Shaping a nanobody against a Rap1a domain protein

The target is a Rap1a immunity protein domain-containing protein from Gammaproteobacteria: MKSMAGILALLLTTSLFTTSARSRDMDDQYAVFGVGAENCAAYLVARDHGGTAERWYHHWLAGFMTAVNNAAAGTYNILGDKRMADALDWLEGYCAANPNENFTSAVADLVTILYEERKNIAPGKQGGWNKLKSQPTPEP

The starting binder is a 114-residue nanobody, numbered sequentially along its chain: QVQLQESGGGLVQAGGSLRLSCAASGSITSSDIMGWYRQAPGKQREFVAISYRGHTYYAGSVKGRFTISRDNAKNTVYLQMNSLEPEDTAVYYCNVSTDDGSYWGQGTQVTVSA

Computed backbone of the complex, before any changes:
Amino acid sequence: MKSMAGILALLLTTSLFTTSARSRDMDDQYAVFGVGAENCAAYLVARDHGGTAERWYHHWLAGFMTAVNNAAAGTYNILGDKRMADALDWLEGYCAANPNENFTSAVADLVTILYEERKNIAPGKQGGWNKLKSQPTPEP
Amino acid sequence: QVQLQESGGGLVQAGGSLRLSCAASGSITSSDIMGWYRQAPGKQREFVAISYRGHTYYAGSVKGRFTISRDNAKNTVYLQMNSLEPEDTAVYYCNVSTDDGSYWGQGTQVTVSA
Repeated sequence: MKSMAGILALLLTTSLFTTSARSRDMDDQYAVFGVGAENCAAYLVARDHGGTAERWYHHWLAGFMTAVNNAAAGTYNILGDKRMADALDWLEGYCAANPNENFTSAVADLVTILYEERKNIAPGKQGGWNKLKSQPTPEP
Repeated sequence: QVQLQESGGGLVQAGGSLRLSCAASGSITSSDIMGWYRQAPGKQREFVAISYRGHTYYAGSVKGRFTISRDNAKNTVYLQMNSLEPEDTAVYYCNVSTDDGSYWGQGTQVTVSA
């Protein structure tokens, strides 16, 4: 009992001291590539125009969310039961309220909200996690 | 620092039209975001329209009825509101977002009676 309790305490303290990994640089910054660096007003214009300009944001978002699925703890699909189109619609509403924010910041806020209802296990059988049948196709 | 003054609000019957104006102090460029927002009593402020780099974007509820335009020589943005409905009743706010900040007017009341 006492030796088991001591081992558990060591593991707990070790976990407490090793659980923080620093993301971003030492000044809490990170580089943003592509249309993620554009402001939200640019997204709104692209969204209204449609076509190639809108698809740049869709593809950028899909890449960002794929990176979240790969890197975030306990995450198979950050979208949960939502479609990519629902995320694009949410971002449109967010950006209308915050046209001066950069698009990456809008997406980061969305991911924070989505994390609570994410899927953390691939659908399908045990041991045969539903493999990616194909990467998500950009909408539309 | 930009100061904004809205005008053109008032009372109008459903189906009527109003034109809101927002005059800005200081120089406004096409790269500045100019827009209109509104807030009905007991509701959150909601987006109406923006003008950015010669492009416009509208809330779905006003698209086809409202038109944003700007006159850069006068540092003024306009909102033409046609086919007004009682649900358009709100205080309308002008917003200008520049590289150094976001600026709001004091608002102008629009009331649409049935």

The target site combines a helical surface, including Ala41, Ala42, Leu44, Val45, Asp48 and Ala96, with loop residues Glu38, Asn39, Pro99 and Asn100. The nanobody meets it with its framework and its binding loops, CDR1, CDR2 and CDR3. Nothing here is measured: every structure and effect on binding is a prediction. Each candidate is made from the best design so far, called the template, and compared with it.

The first candidate has glycine in place of both His55 and Ser97, and its predicted binding ranks above the starting design's. The old side chains rest against target Val45 and Asn100, respectively, which the glycines only graze. Binder Arg53, however, gains a salt bridge to target Glu38, so trimming may let the loops settle more favorably. Both mutations enter the template.

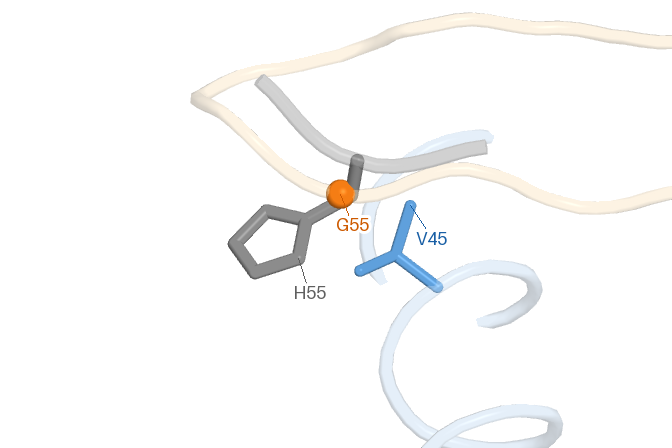
Glycine in place of His55 near target Val45, with the old side chain gray, the new residue orange and the target blue. The close-ups each come from a single predicted structure, whose polar contacts are dashed; a bond that most other predictions lack is treated as absent in the text.

With methionine in place of Tyr52 and alanine in place of Gly55, computed affinity is far lower than the template's. Tyr52, in CDR2, hydrogen-bonds to target Asn39 and covers Ala41 and Ala42. The candidate has no reliable placement on the target, perhaps because methionine offers neither a ring nor a hydroxyl.

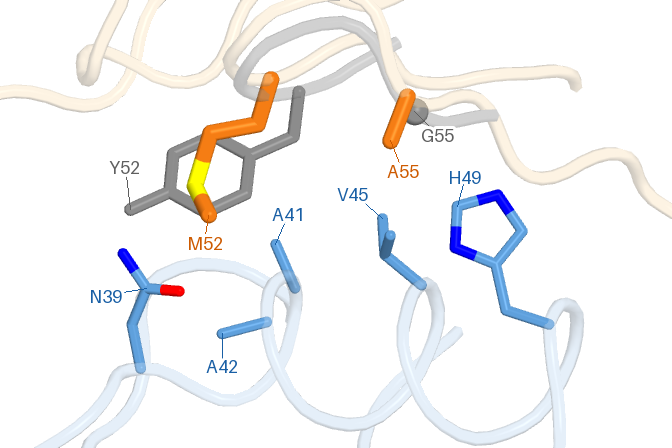
Methionine at 52 and alanine at 55, with target Asn39, Ala41, Ala42 and Val45.

Next come tryptophan in place of Tyr52 and lysine in place of Tyr57. The predicted result is a large impairment, with no dependable binding geometry. Tryptophan may be too bulky beside the target's alanines, while lysine removes a tyrosine that lies against target Leu44 and hydrogen-bonds to Glu92.

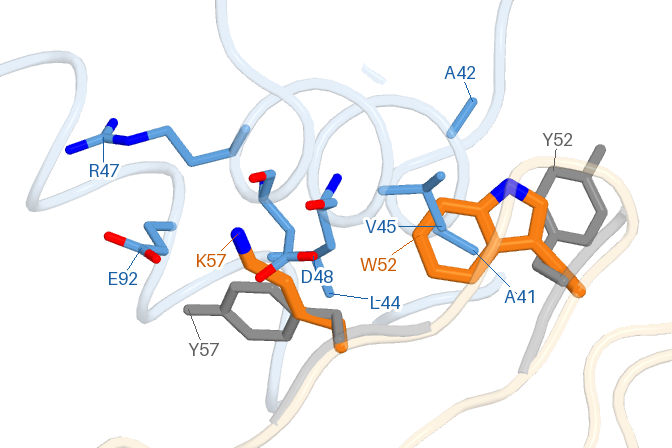
Tryptophan at 52 and lysine at 57, overlaid on the template's pose by target Ala41, Ala42, Leu44 and Glu92.

A candidate with alanine in place of Tyr57 and threonine in place of Ser102 is expected to gain affinity. Alanine gives up target Glu92 but sits against Leu44 and Asp48, and binder Tyr58 gains a backbone hydrogen bond to Asp48. Position 102 only brushes target Asn100 either way. A closer approach of CDR2 is plausible, though neither mutation is tested alone. Both are carried forward.

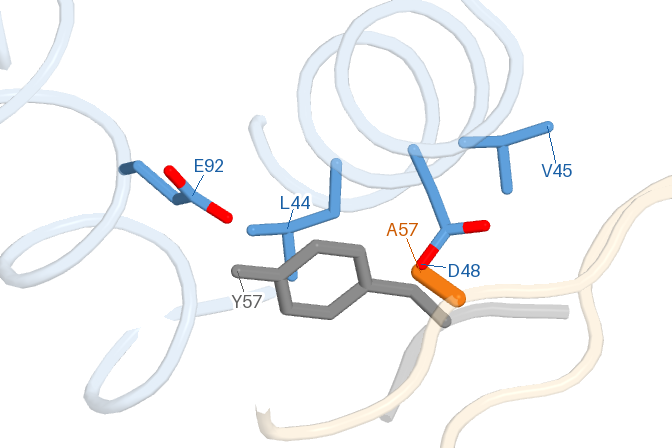
Alanine in place of Tyr57, with target Leu44, Asp48 and Glu92.

As for leucine in place of Ile33 and tyrosine in place of Arg53, the modelled binder ends up binding worse. Leucine keeps CDR1's contacts with target Ala41, Pro99 and Asn100, and binder Tyr37 picks up Pro99. But the new, uncharged tyrosine finds no lasting partner, and the lost salt bridge to target Glu38 may contribute.

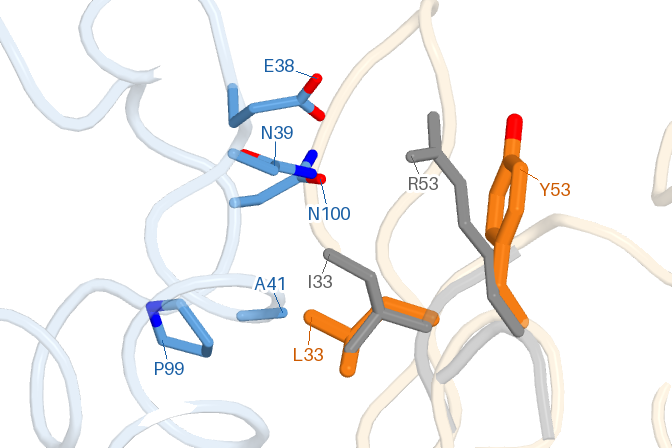
Leucine at 33 and tyrosine at 53, with target Glu38, Ala41, Pro99 and Asn100.

Prediction puts glutamate in place of Ile33, paired with asparagine in place of Tyr58, far below the template. No convincing complex emerges. Glutamate would bring a charge to where isoleucine meets the target's nonpolar Ala41 and Pro99, probably a costly place to shed water.

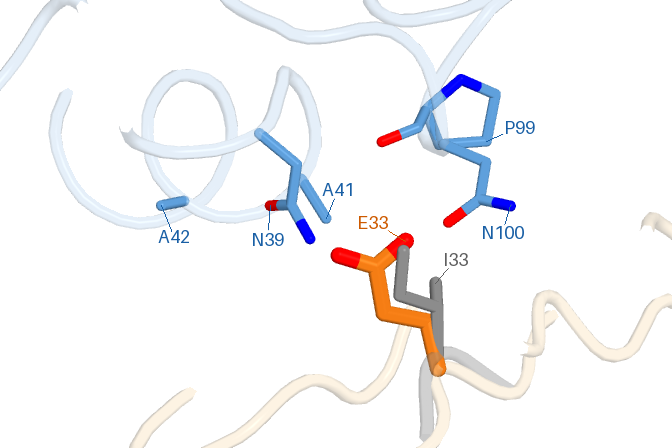
Glutamate at 33, overlaid on the template's pose by target Ala41, Pro99 and Asn100.

With leucine in place of Ile50 and aspartate in place of Tyr58, predicted affinity is much lower and the pose is uncertain. Ile50 nestles among target Ala41, Leu44 and Pro99, where leucine's different branching may fit poorly. Aspartate could also be repelled by target Asp48.

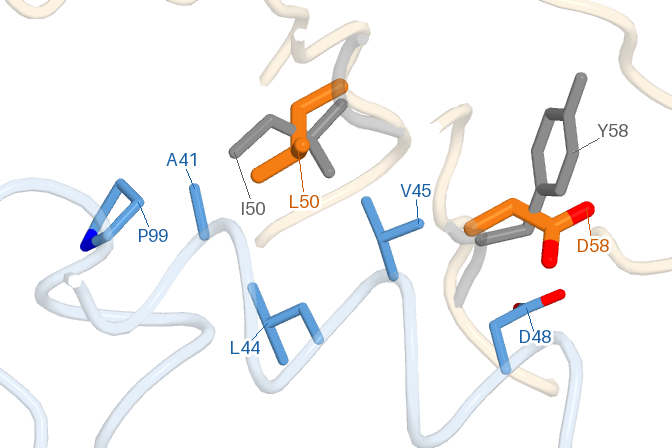
Leucine at 50 and aspartate at 58, overlaid on the template's pose by target Ala41, Leu44, Asp48 and Pro99.

The binder next takes aspartate in place of Ser30 and asparagine in place of both Ser31 and Thr98. Computed binding improves. Positions 30 and 31 have no stable target contact before or after, and 98 keeps its backbone hydrogen bond to target Asn100, so the contacts do not explain the gain. All three mutations join the template.

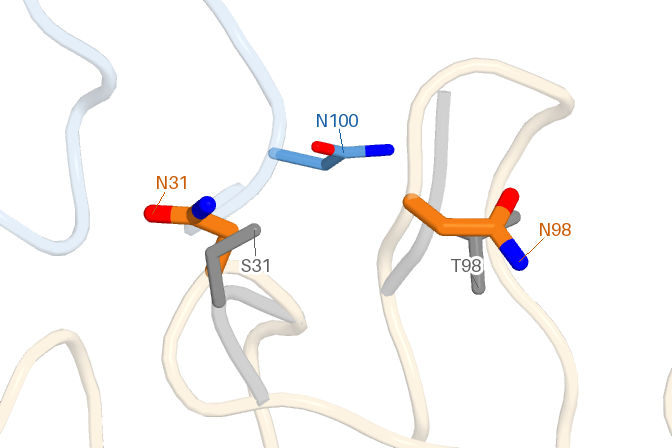
Asparagines at 31 and 98, with target Asn100.

A candidate with phenylalanine in place of Asn98 and asparagine in place of Gly101 is expected to lose affinity. Both CDR3 positions go from backbone hydrogen bonds with target Asn100 to glancing contact. Larger side chains may bend the loop away from the shape those bonds require.

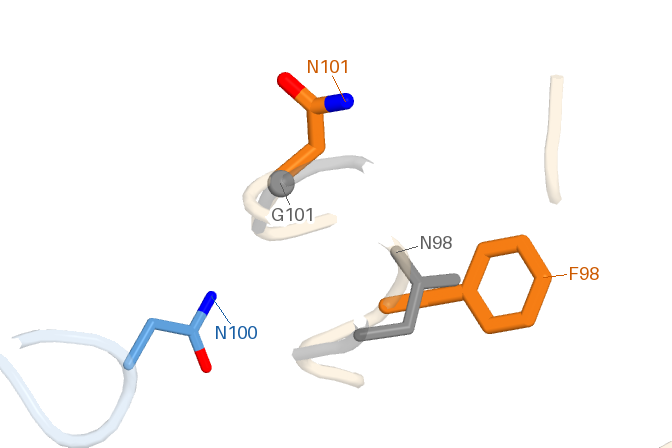
Phenylalanine at 98 and asparagine at 101, with target Asn100.

Given glutamine in place of Arg53, serine in place of Gly97 and lysine in place of its own Asp100, the binder is predicted to bind about as well as before. The salt bridge to target Glu38 goes, as does Gly101's bond to target Asn100. Serine regains packing against that asparagine, possibly compensating, while binder position 100 stays unengaged. The template is unchanged.

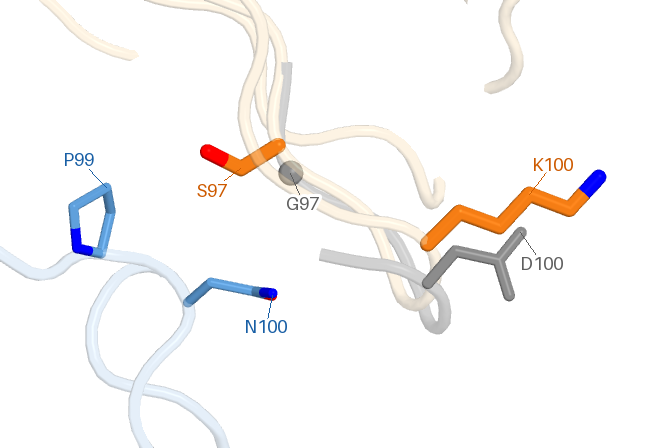
Serine at 97 and lysine at 100, with target Pro99 and Asn100.

Modelling ranks tyrosine in place of Ile50, together with aspartate in place of Tyr52, far below the template and finds no trustworthy pose. Both original residues lean on target Ala41. A ring at 50 may crowd that patch, while a short, charged aspartate at 52 would cover it poorly.

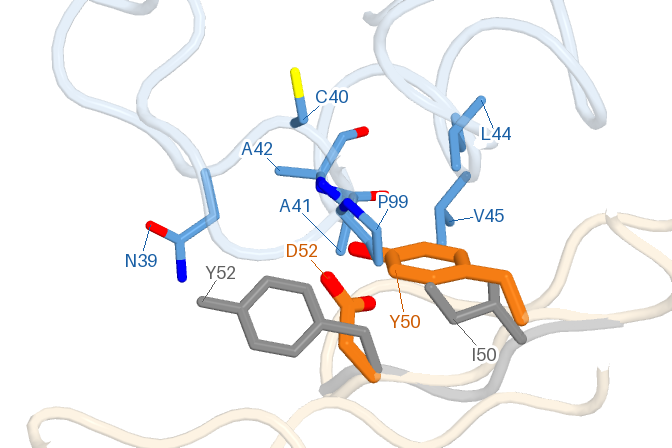
Tyrosine at 50 and aspartate at 52, overlaid on the template's pose by target Asn39, Ala41, Leu44 and Pro99.

With leucine in place of Ile33, asparagine in place of Gly55 and valine in place of Thr102, computed affinity is far lower. In the template, Ile33 spans target Asn39, Ala41, Pro99 and Asn100, Gly55 skims Val45 and His49, and Thr102 grazes Asn100. The candidate cannot be placed reliably, leaving the cause unresolved.

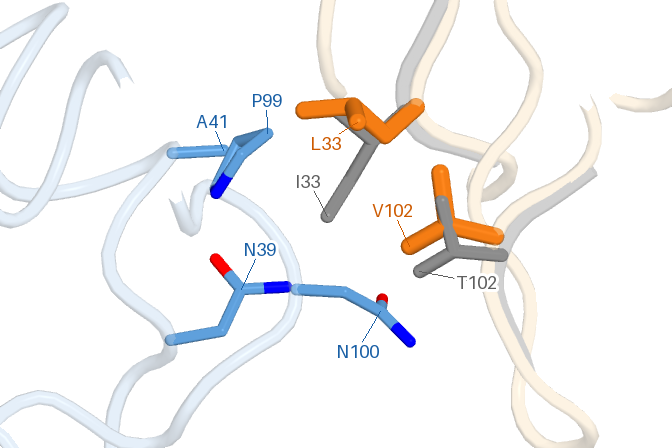
Leucine at 33 and valine at 102, with target Asn39, Ala41, Pro99 and Asn100.

Another candidate carries lysine in place of Ile33 and leucine in place of Tyr58. Predicted binding weakens. Lysine hydrogen-bonds to target Asn100 but leaves Pro99, position 58 keeps its backbone bond to target Asp48, and binder Phe47 reaches target Leu44. The added contacts may not repay the loss of isoleucine's nonpolar fit.

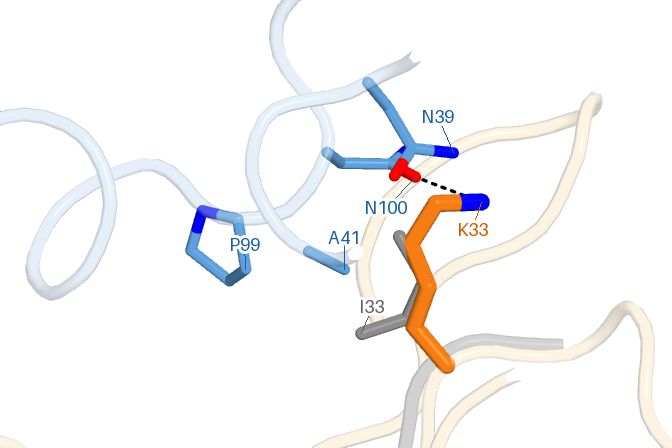
Lysine in place of Ile33, with target Asn39, Ala41, Pro99 and Asn100.

Asparagine in place of Tyr52, serine in place of Thr56 and histidine in place of Thr102 are together expected to cost a great deal of affinity. Position 52 loses its hydrogen bond to target Asn39 and most of its packing, and Arg53's salt bridge disappears. Position 56 remains marginal. Histidine's new contact with target Pro99 apparently cannot offset a loosened CDR2.

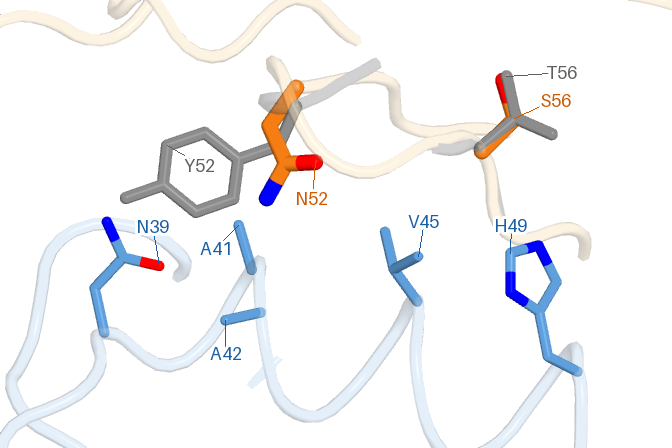
Asparagine at 52 and serine at 56, with target Asn39, Ala41, Ala42, Val45 and His49.

As for leucine in place of Ile33, glutamine in place of Tyr58 and glycine in place of Asn98, modelled binding ends up far worse, with no settled pose. The mutations touch CDR1's packing and the backbone bonds to target Asp48 and Asn100 at once, so any of the three loops could be responsible.

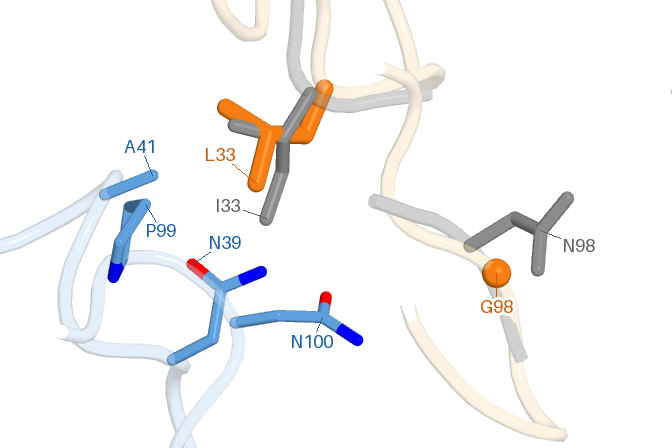
Leucine at 33 and glycine at 98, with target Ala41, Pro99 and Asn100.

Prediction places a candidate with asparagine in place of both Ile33 and Gly101 below the template. Asn33 keeps target Ala41 and hydrogen-bonds to Asn100, but no longer rests on Asn39 or Pro99. Position 101 loses its backbone bond to target Asn100. Again, a new polar contact seems too little compensation.

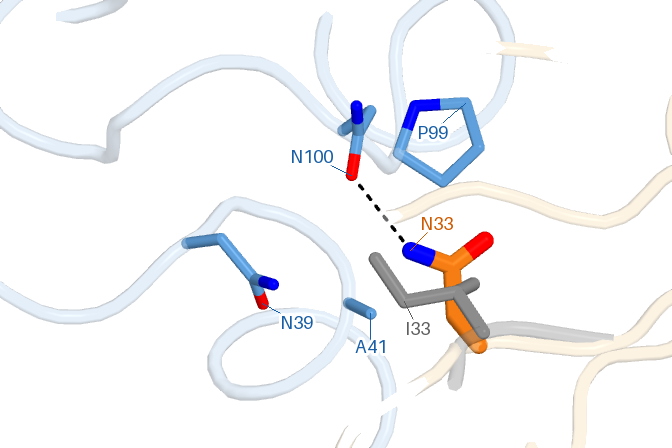
Asparagine in place of Ile33, with target Asn39, Ala41, Pro99 and Asn100.

With aspartate in place of Asn31 and histidine in place of Tyr52, computed affinity is about the same, and the template stands. Position 31 still has no regular partner. Histidine preserves the hydrogen bond to target Asn39 and the packing on Ala41 and Ala42, suggesting that a modest polar ring can do tyrosine's job.

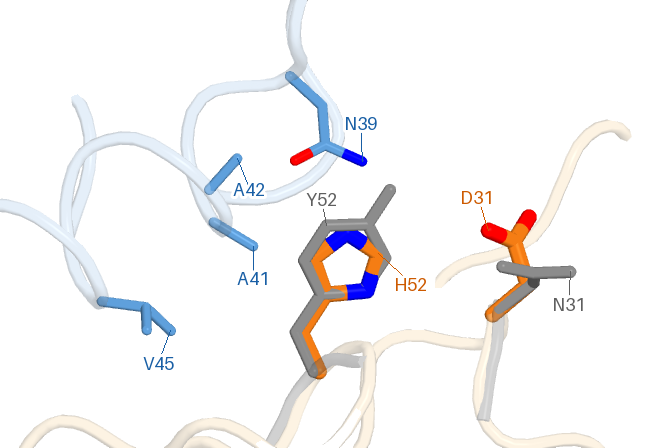
Histidine at 52 and aspartate at 31, with target Asn39, Ala41 and Ala42.

The best design overall carries Asp30, Asn31, Gly55, Ala57, Gly97, Asn98 and Thr102. It is predicted to bind far better than the start, with moderate confidence in the interface. Its sequence is: QVQLQESGGGLVQAGGSLRLSCAASGSITDNDIMGWYRQAPGKQREFVAISYRGGTAYAGSVKGRFTISRDNAKNTVYLQMNSLEPEDTAVYYCNVGNDDGTYWGQGTQVTVSA

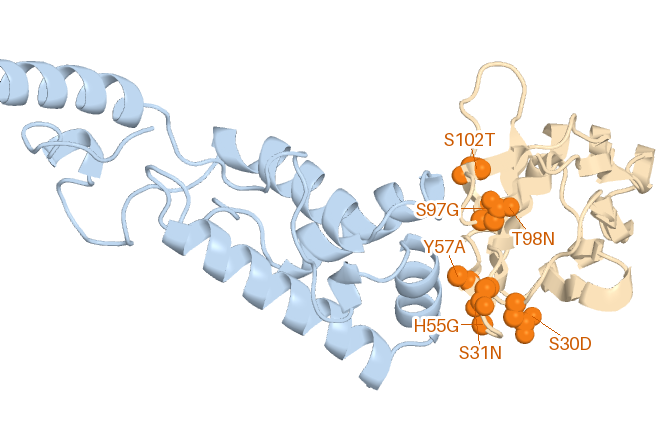
The final complex, with the target pale blue, the binder pale orange and mutated side chains as orange spheres.

Against this target, the predictions favor a nonpolar center, with binder Ile33 and Ile50 over target Ala41 and Pro99, beside a hydrogen-bonding ring, tyrosine or histidine, at 52. Around it, binder Tyr37 and Phe47 hold target Ala96, while Lys63 and Arg53 pair with target Asp48 and Glu38, although one candidate drops the Arg53 bridge at no net cost. The favored designs have small residues at 55 and 57, and backbone hydrogen bonds from 58 to target Asp48 and from Asn98 and Gly101 to target Asn100.

Since mutations always come in groups, these preferences are inferences. The predictions discourage replacing either isoleucine, even with leucine, putting a ringless or oversized side chain at 52, and adding bulk at 101.